Substitutions in a minibinder against Arabidopsis thaliana dehydrodolichyl diphosphate synthase 6

Target sequence: MAELPGQIRHIGGRMSQLLEQIYGFSRRSLFRVISMGPIPCHIAFIMDGNRRYAKKCGLLDGSGHKAGFSALMSMLQYCYELGIKYVTIYAFSIDNFRRKPEEVESVMDLMLEKIKSLLEKESIVHQYGIRVYFIGNLALLNDQVRAAAEKVMKATAKNSRVVLLICIAYNSTDEIVQAVKKSCINKSDNIEASNYKHEDSDSDIEGTDMENQEKKIQLVDIEENMQMSVAPNPDILIRSSGETRLSNFLLWQTGNTQLCSPAALWPEIGLRHLLWAILNFQRNHSYLEKRKKQL

Starting minibinder sequence: MEEVRLQLEEIMEELKAADTLEEIDALSYRMAELAKIVYGYIYDPNGGKWTDDEIKAFELILDIRETMLEKMLN

In silico complex, binder last:
Amino acid sequence: MAELPGQIRHIGGRMSQLLEQIYGFSRRSLFRVISMGPIPCHIAFIMDGNRRYAKKCGLLDGSGHKAGFSALMSMLQYCYELGIKYVTIYAFSIDNFRRKPEEVESVMDLMLEKIKSLLEKESIVHQYGIRVYFIGNLALLNDQVRAAAEKVMKATAKNSRVVLLICIAYNSTDEIVQAVKKSCINKSDNIEASNYKHEDSDSDIEGTDMENQEKKIQLVDIEENMQMSVAPNPDILIRSSGETRLSNFLLWQTGNTQLCSPAALWPEIGLRHLLWAILNFQRNHSYLEKRKKQL
Amino acid sequence: MEEVRLQLEEIMEELKAADTLEEIDALSYRMAELAKIVYGYIYDPNGGKWTDDEIKAFELILDIRETMLEKMLN
């Protein structure tokens, strides 16, 4: 369904243009109101409820994901217009591979189609200069999906206006394990390099503390090796369908993230839900500043 | 700051009576100017404790913004 409110069907010509002018005016006013306060830098989404939406509306299988994709494109447009720099979505978890093979293949085919569409001239990615990252264990994807994802990342690598992070074949457990493994490998390589050089000045001034830091895995080593380190931690995480669980999504990154769980199914999520989440963020952010001054 | 708070109170009363998007939009421009002043005091790194008038103005800005969003989204 178009982004028009209610059950208004597409109307050709003059009426459609008039409705777009009204929504454009309203959207500018709404954004003026919300932009009076601090705009969040990074919003993350768990897009839940596409299948339930299709059932609710009597649509064919797969149509819920099409409606969900349309809702995502609208949301990216709103985030761009509001000046939100980072947007992250949970597109497909590692645990989803345990579904029926036919279902997994159908989702992979749909994802391939949607990933390829990101490079079309009409796409919001092209129009807004969005940089796209795919975050996850991409080796678990079939060759076609992986190649398409890599092509999109390469084609958008110089874009800087908005950064879209697509978590695919992802969960926090896998991300953390991989970050720890990388940290161990990097630390081992540094120890070997240090031993090989035998530099006299290594131990003169801060040798004991510096050597201990080089031998130990530090929290910063893990943080630097997290795939999500390309973005700051999310300010807001929105999960549709009234679900409050994080489902192994961004667990390392969401310690100070404001969680929002609107009851609406993902295709029903719109500007209203985004603006209320941002207003709530701004209320909390402003109260934190107030408490700092009172202390 | 008292003058700003009084103007915000006037905006809130006008907003309660507003029936059209054009009326709400006009109020949002006036609101934006006043909000800039209030947030300038709130986020001033050299500022001290918030005064009672600053707190009241800040809370009123939040209430007005919520009301504007409700009217424009419904």

All structures and effects on binding described here are computed, not measured.

1. The first round introduces Tyr41Arg, Gly47Ala and Trp50Tyr into the binder. Tyr41, in helix 2, forms a backbone hydrogen bond with target Lys293. In the following loop, Gly47 grazes that lysine and Trp50 rests on target Lys290 and Lys293. Together the substitutions appear to improve predicted binding, and all three enter the working design. Arg41 and Ala47 contact the target as their predecessors did, while Tyr50 keeps the packing and adds a hydrogen bond to Lys293. A phenol may suit lysines by offering both a ring and a polar tip, although its contribution is not isolated.

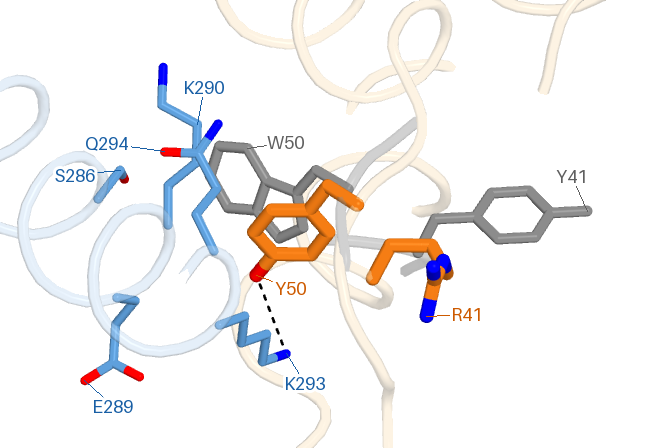
Trp50Tyr and Tyr41Arg near target Lys290 and Lys293, with old side chains in gray, new ones in orange and target residues in blue. Each close-up shows one of several predicted models, with close polar atoms joined by dashes; the discussion ignores those that don't recur across predictions.

2. Tyr39Arg replaces a ring in binder helix 2 that lies against the target loop of Met36, Gly37 and Pro38. The substitution makes predicted binding much weaker and is discarded. Arg39 packs against Met36 and hydrogen-bonds to its backbone, but leaves Gly37 and Pro38. Hydrogen bonds from binder Tyr50 to target Lys293 and from binder Arg65 to the target Val33 backbone also disappear. A flexible, charged side chain probably suits this nonpolar patch poorly.

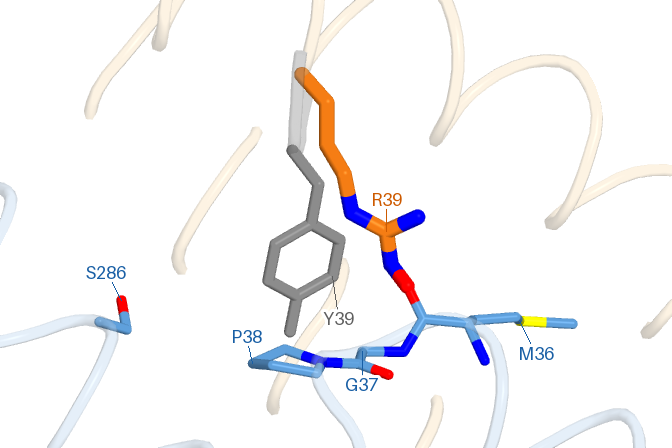
Tyr39Arg beside target Met36, Gly37 and Pro38.

3. Leu69Trp alters a residue of binder helix 3 that nestles among target Val33, Trp276 and Leu279. It seems to diminish predicted affinity sharply, so Leu69 stays. The variant cannot be placed reliably on the target, leaving no new contacts to describe. The indole is likely too large for the hydrophobic space that leucine fills.

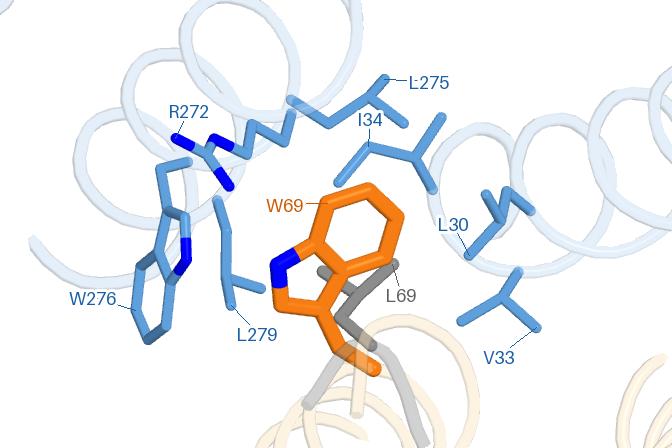
Leu69Trp among target Leu30, Val33, Trp276 and Leu279.

4. This round combines Met31Tyr and Leu34Lys in binder helix 2 with Met68Phe in helix 3. Met31 touches target Met36, Met68 touches target Val33, and Leu34 has no consistent partner. Modelled binding improves, and all three substitutions are carried forward. Tyr31 spans Val33 and Met36, Phe68 stays on Val33, and Lys34 makes no lasting contact. Binder Ala32 and Leu62 gain packing with target Met36 and Gln282, respectively, though binder Tyr43 and Tyr50 lose hydrogen bonds and Arg41 approaches the similarly charged target Lys293. The rings may cover the hydrophobic patch more fully than the methionines, but no single substitution can be credited.

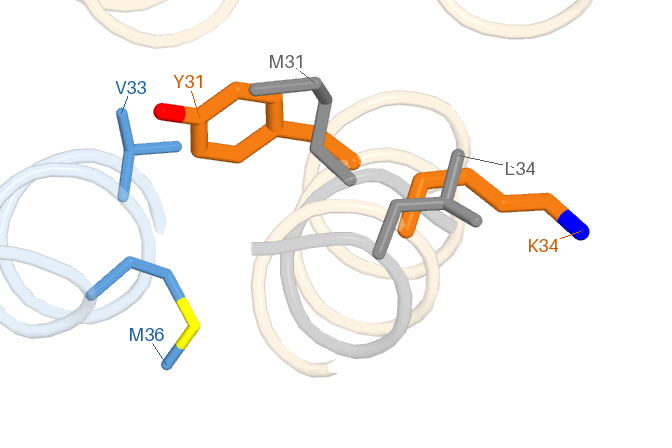
Met31Tyr and Leu34Lys, shown with target Val33 and Met36.

5. Tyr31Phe removes the hydroxyl from the binder ring that bridges target Val33 and Met36. This appears to impair predicted binding severely, and the working design keeps Tyr31. Phe31 touches Val33 but no longer Met36. Contacts gained elsewhere, including a salt bridge from binder Glu59 to target Lys290, do not compensate. The hydroxyl evidently matters in this setting, perhaps by holding the ring where it can reach both residues.

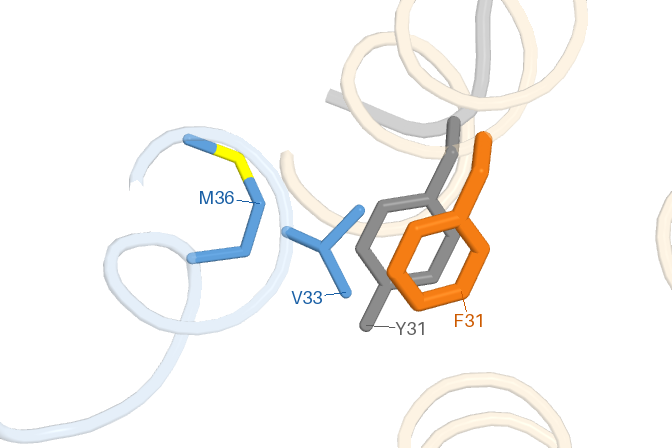
Tyr31Phe beside target Val33 and Met36.

6. Tyr31Ile, Ala32Gln and Tyr39Phe all fall in binder helix 2. Each original residue touches target Met36, with Tyr31 also reaching Val33 and Tyr39 reaching Gly37. The combination makes computed binding far weaker and is not retained. Ile31 and Phe39 contact only Met36, while Gln32 lies against Met36 and target Arg32. Losing Tyr31 could account for the result, given round 5, but the other substitutions may contribute.

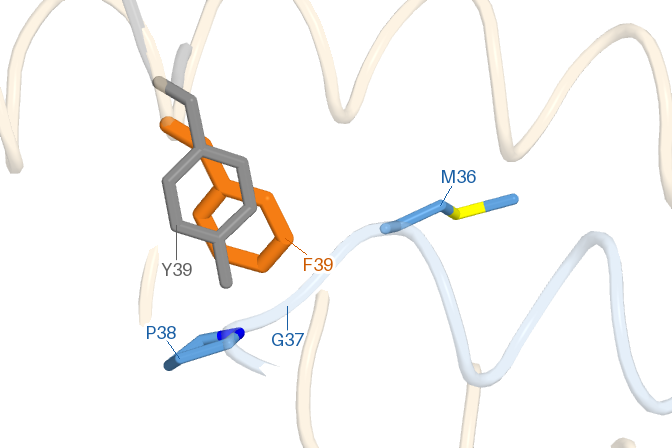
Tyr39Phe beside target Met36, Gly37 and Pro38.

7. The binder next receives Tyr29Lys, Tyr43Asn and Met72Leu. In helix 2, Tyr29 packs against and hydrogen-bonds to target Arg32, and Tyr43 brushes target His285, Glu289 and Lys293. In helix 3, Met72 rests on target Ser26, Ser29 and Leu30. The set seems to leave predicted affinity intact, and the working design is unchanged. Lys29 keeps the packing without the hydrogen bond, Asn43 has no stable contact, and Leu72 retains Ser26 and Leu30. These positions may be tolerant, or their losses may be offset by new contacts, such as binder Leu73 meeting target Trp276.

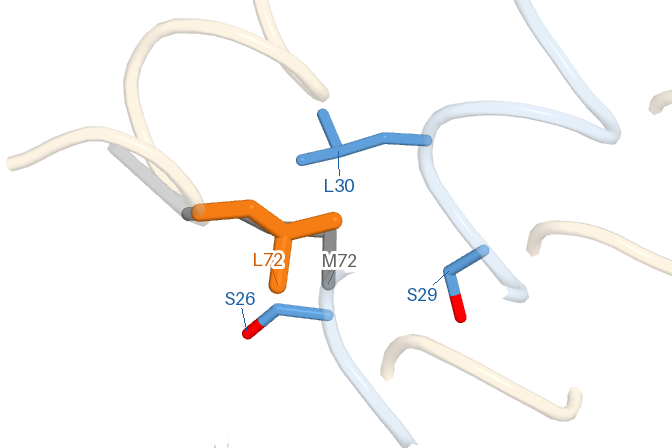
Met72Leu beside target Ser26, Ser29 and Leu30.

8. Glu59Val replaces an acidic residue of binder helix 3 that only skims target Lys290. Predicted binding deteriorates, and the substitution is dropped. Val59 touches Lys290 just as lightly, so direct contacts do not explain the difference. Possible causes are the loss of negative charge near the lysine and the low helix propensity of valine.

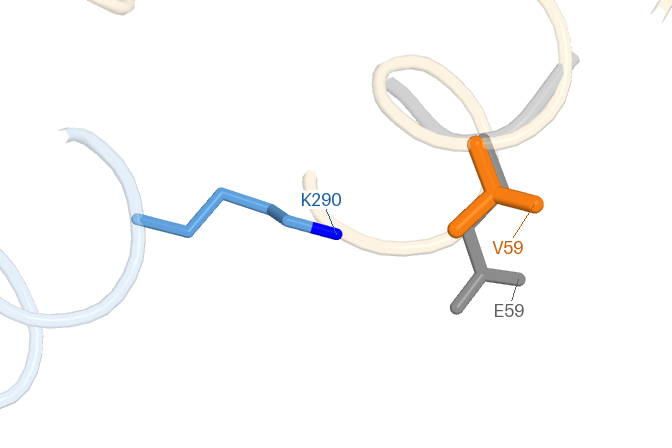
Glu59Val beside target Lys290.

9. Phe58Tyr adds a hydroxyl to a ring in binder helix 3 that leans on target Lys290. It appears to have essentially no effect on modelled binding, and Phe58 is kept. Tyr58 has no persistent target contact, and binder Leu62 parts from target Gln282. The packing at position 58 therefore seems to contribute little.

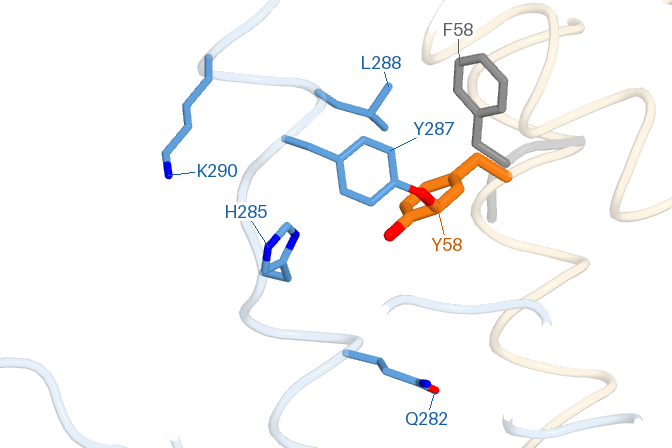
Phe58Tyr with target Gln282, His285, Tyr287, Leu288 and Lys290.

10. This round tests Tyr43Leu, Glu66Met and Phe68Tyr. Binder Tyr43 lightly touches target His285, Glu289 and Lys293. In helix 3, Glu66 lies along target Trp276 and Leu279 and forms a salt bridge with Arg283, while Phe68 covers target Val33. The substitutions make predicted binding much weaker and are discarded. No dependable bound arrangement emerges. Methionine cannot form the salt bridge, and Tyr68 would bring a hydroxyl to a hydrophobic contact. Either could be costly, and the effect of Leu43 cannot be separated from theirs.

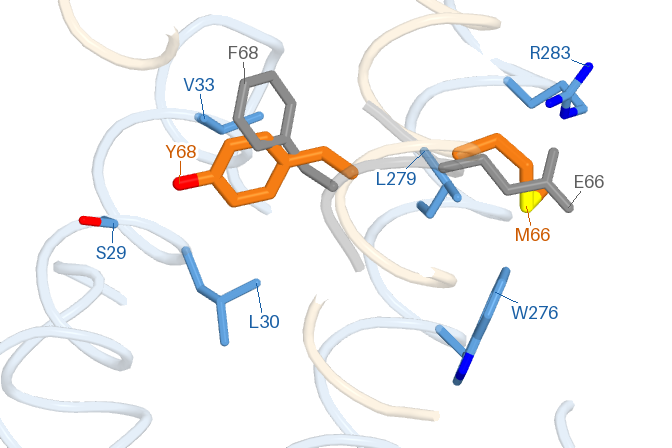
Glu66Met and Phe68Tyr with target Val33, Trp276, Leu279 and Arg283.

11. Tyr29Lys is now made alone, replacing the binder ring that packs against and hydrogen-bonds to target Arg32. It seems to leave computed affinity about the same and is not adopted. Lys29 still lies along Arg32, but brings a like charge close to it. As in round 7, binder Arg65 gains a hydrogen bond to the target Val33 backbone. The repulsion may be mild, perhaps because water screens it, or may be balanced by that bond.

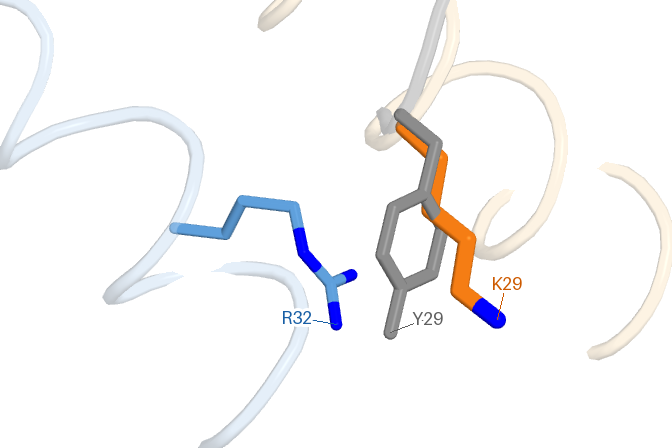
Tyr29Lys beside target Arg32.

12. Ile42Val, Phe58Tyr and Glu59Asp are introduced together. Binder Ile42, in helix 2, forms a backbone hydrogen bond with target Lys293, while Phe58 rests on target Lys290 and Glu59 grazes it. Predicted binding remains comparable, and the working design stands. Val42 loses the hydrogen bond, Tyr58 contacts Lys290 and hydrogen-bonds to target Ser286, and Asp59 forms a salt bridge with Lys290. Gains and losses may cancel. The tolerance of aspartate, unlike valine in round 8, is consistent with a preference for an acid at position 59.

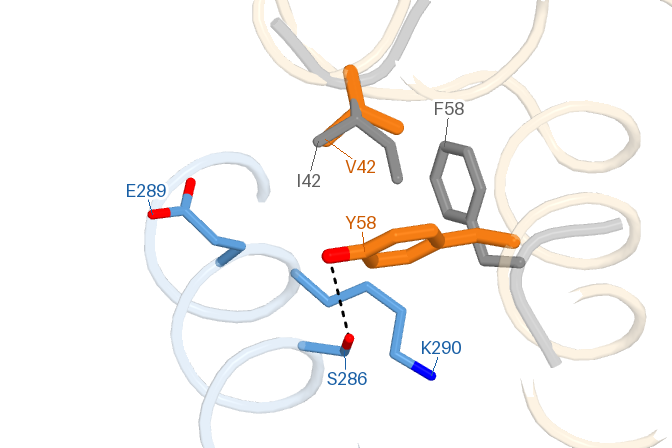
Phe58Tyr and Ile42Val with target Ser286, Glu289 and Lys290.

13. Arg65Lys changes a residue of binder helix 3 that packs against target Val33, Ile34, Leu279 and Gln282 and hydrogen-bonds to Gln282. It appears to improve predicted binding and joins the working design. Lys65 keeps the Val33 and Leu279 packing and the Gln282 bond, and adds a hydrogen bond to the target Met36 backbone. Binder Tyr43 regains contact with target Pro38 and His285, and binder Glu59 pairs with target Lys290. The compact amine may fit here better than the broad guanidinium, letting the rest of the interface settle.

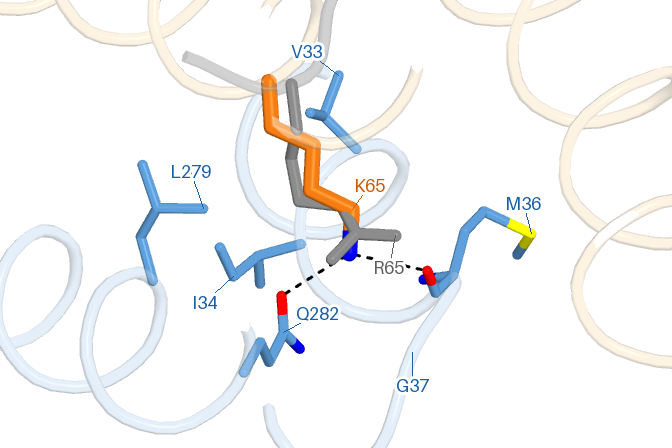
Arg65Lys among target Val33, Ile34, Met36, Leu279 and Gln282.

14. This round combines Ala32Val, Tyr39Ile and Lys49Leu. Binder Ala32 touches target Arg32 and Met36. Tyr39 covers target Met36, Gly37 and Pro38 and hydrogen-bonds to the Met36 backbone, while Lys49, in the binder loop, skims target Lys293 and Gln294. The substitutions make modelled binding no different overall and are not carried forward. Val32 keeps alanine's partners, Ile39 touches only Met36, and Leu49 settles against Gln294. Unless the other changes mask a loss, position 39 does not strictly need a ring, suggesting that arginine's charge was the problem in round 2.

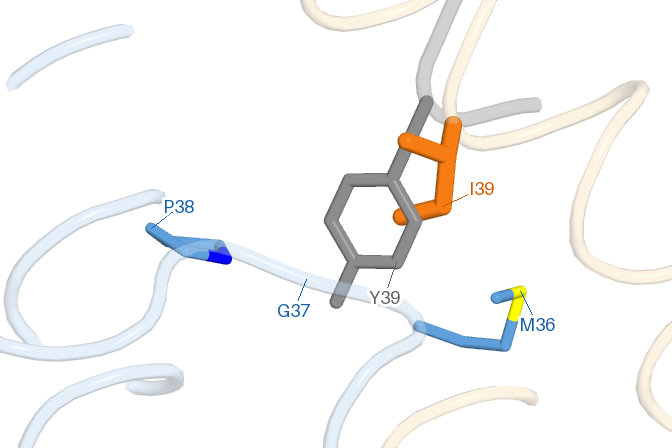
Tyr39Ile beside target Met36, Gly37 and Pro38.

The best design is that of round 13, which carries Met31Tyr, Leu34Lys, Tyr41Arg, Gly47Ala, Trp50Tyr, Arg65Lys and Met68Phe. Its interface is modelled with confidence, and it is predicted to bind far better than the starting design.

Final minibinder sequence: MEEVRLQLEEIMEELKAADTLEEIDALSYRYAEKAKIVYGRIYDPNAGKYTDDEIKAFELILDIKETFLEKMLN

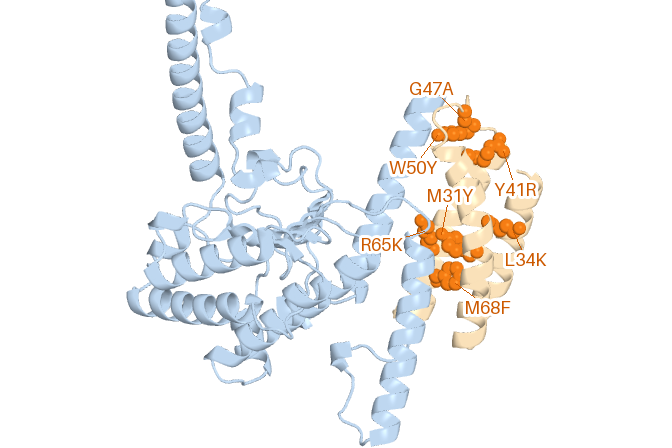
The final complex, with the target in pale blue, the binder in pale orange and side chains that differ from the start as orange spheres.

The predictions favor a binder that covers the target's hydrophobic surface at Leu30, Val33, Met36, Trp276 and Leu279 with well-fitted side chains. Tyrosine is preferred at binder position 31, where in the final model it also hydrogen-bonds to the target Val33 backbone. Leucine suits position 69, and an uncharged residue such as tyrosine suits 39. Lysine is favored over arginine at 65, where it reaches the target's Met36 backbone and Gln282. Phe68 and Tyr50 belong to favorable combinations, although neither is tested alone.

Around this core, the models favor acids facing the target's basic residues: position 59 opposite Lys290 and, on less direct evidence, positions 25, 63 and 66 opposite Arg32 or Arg283. Binder positions 29 and 58 accept the alternatives tried, as 43 and 72 do in one combination. The changes predicted to be worth avoiding are removal of the Tyr31 hydroxyl, arginine at 39, tryptophan at 69, valine at 59, and the combination of Leu43, Met66 and Tyr68.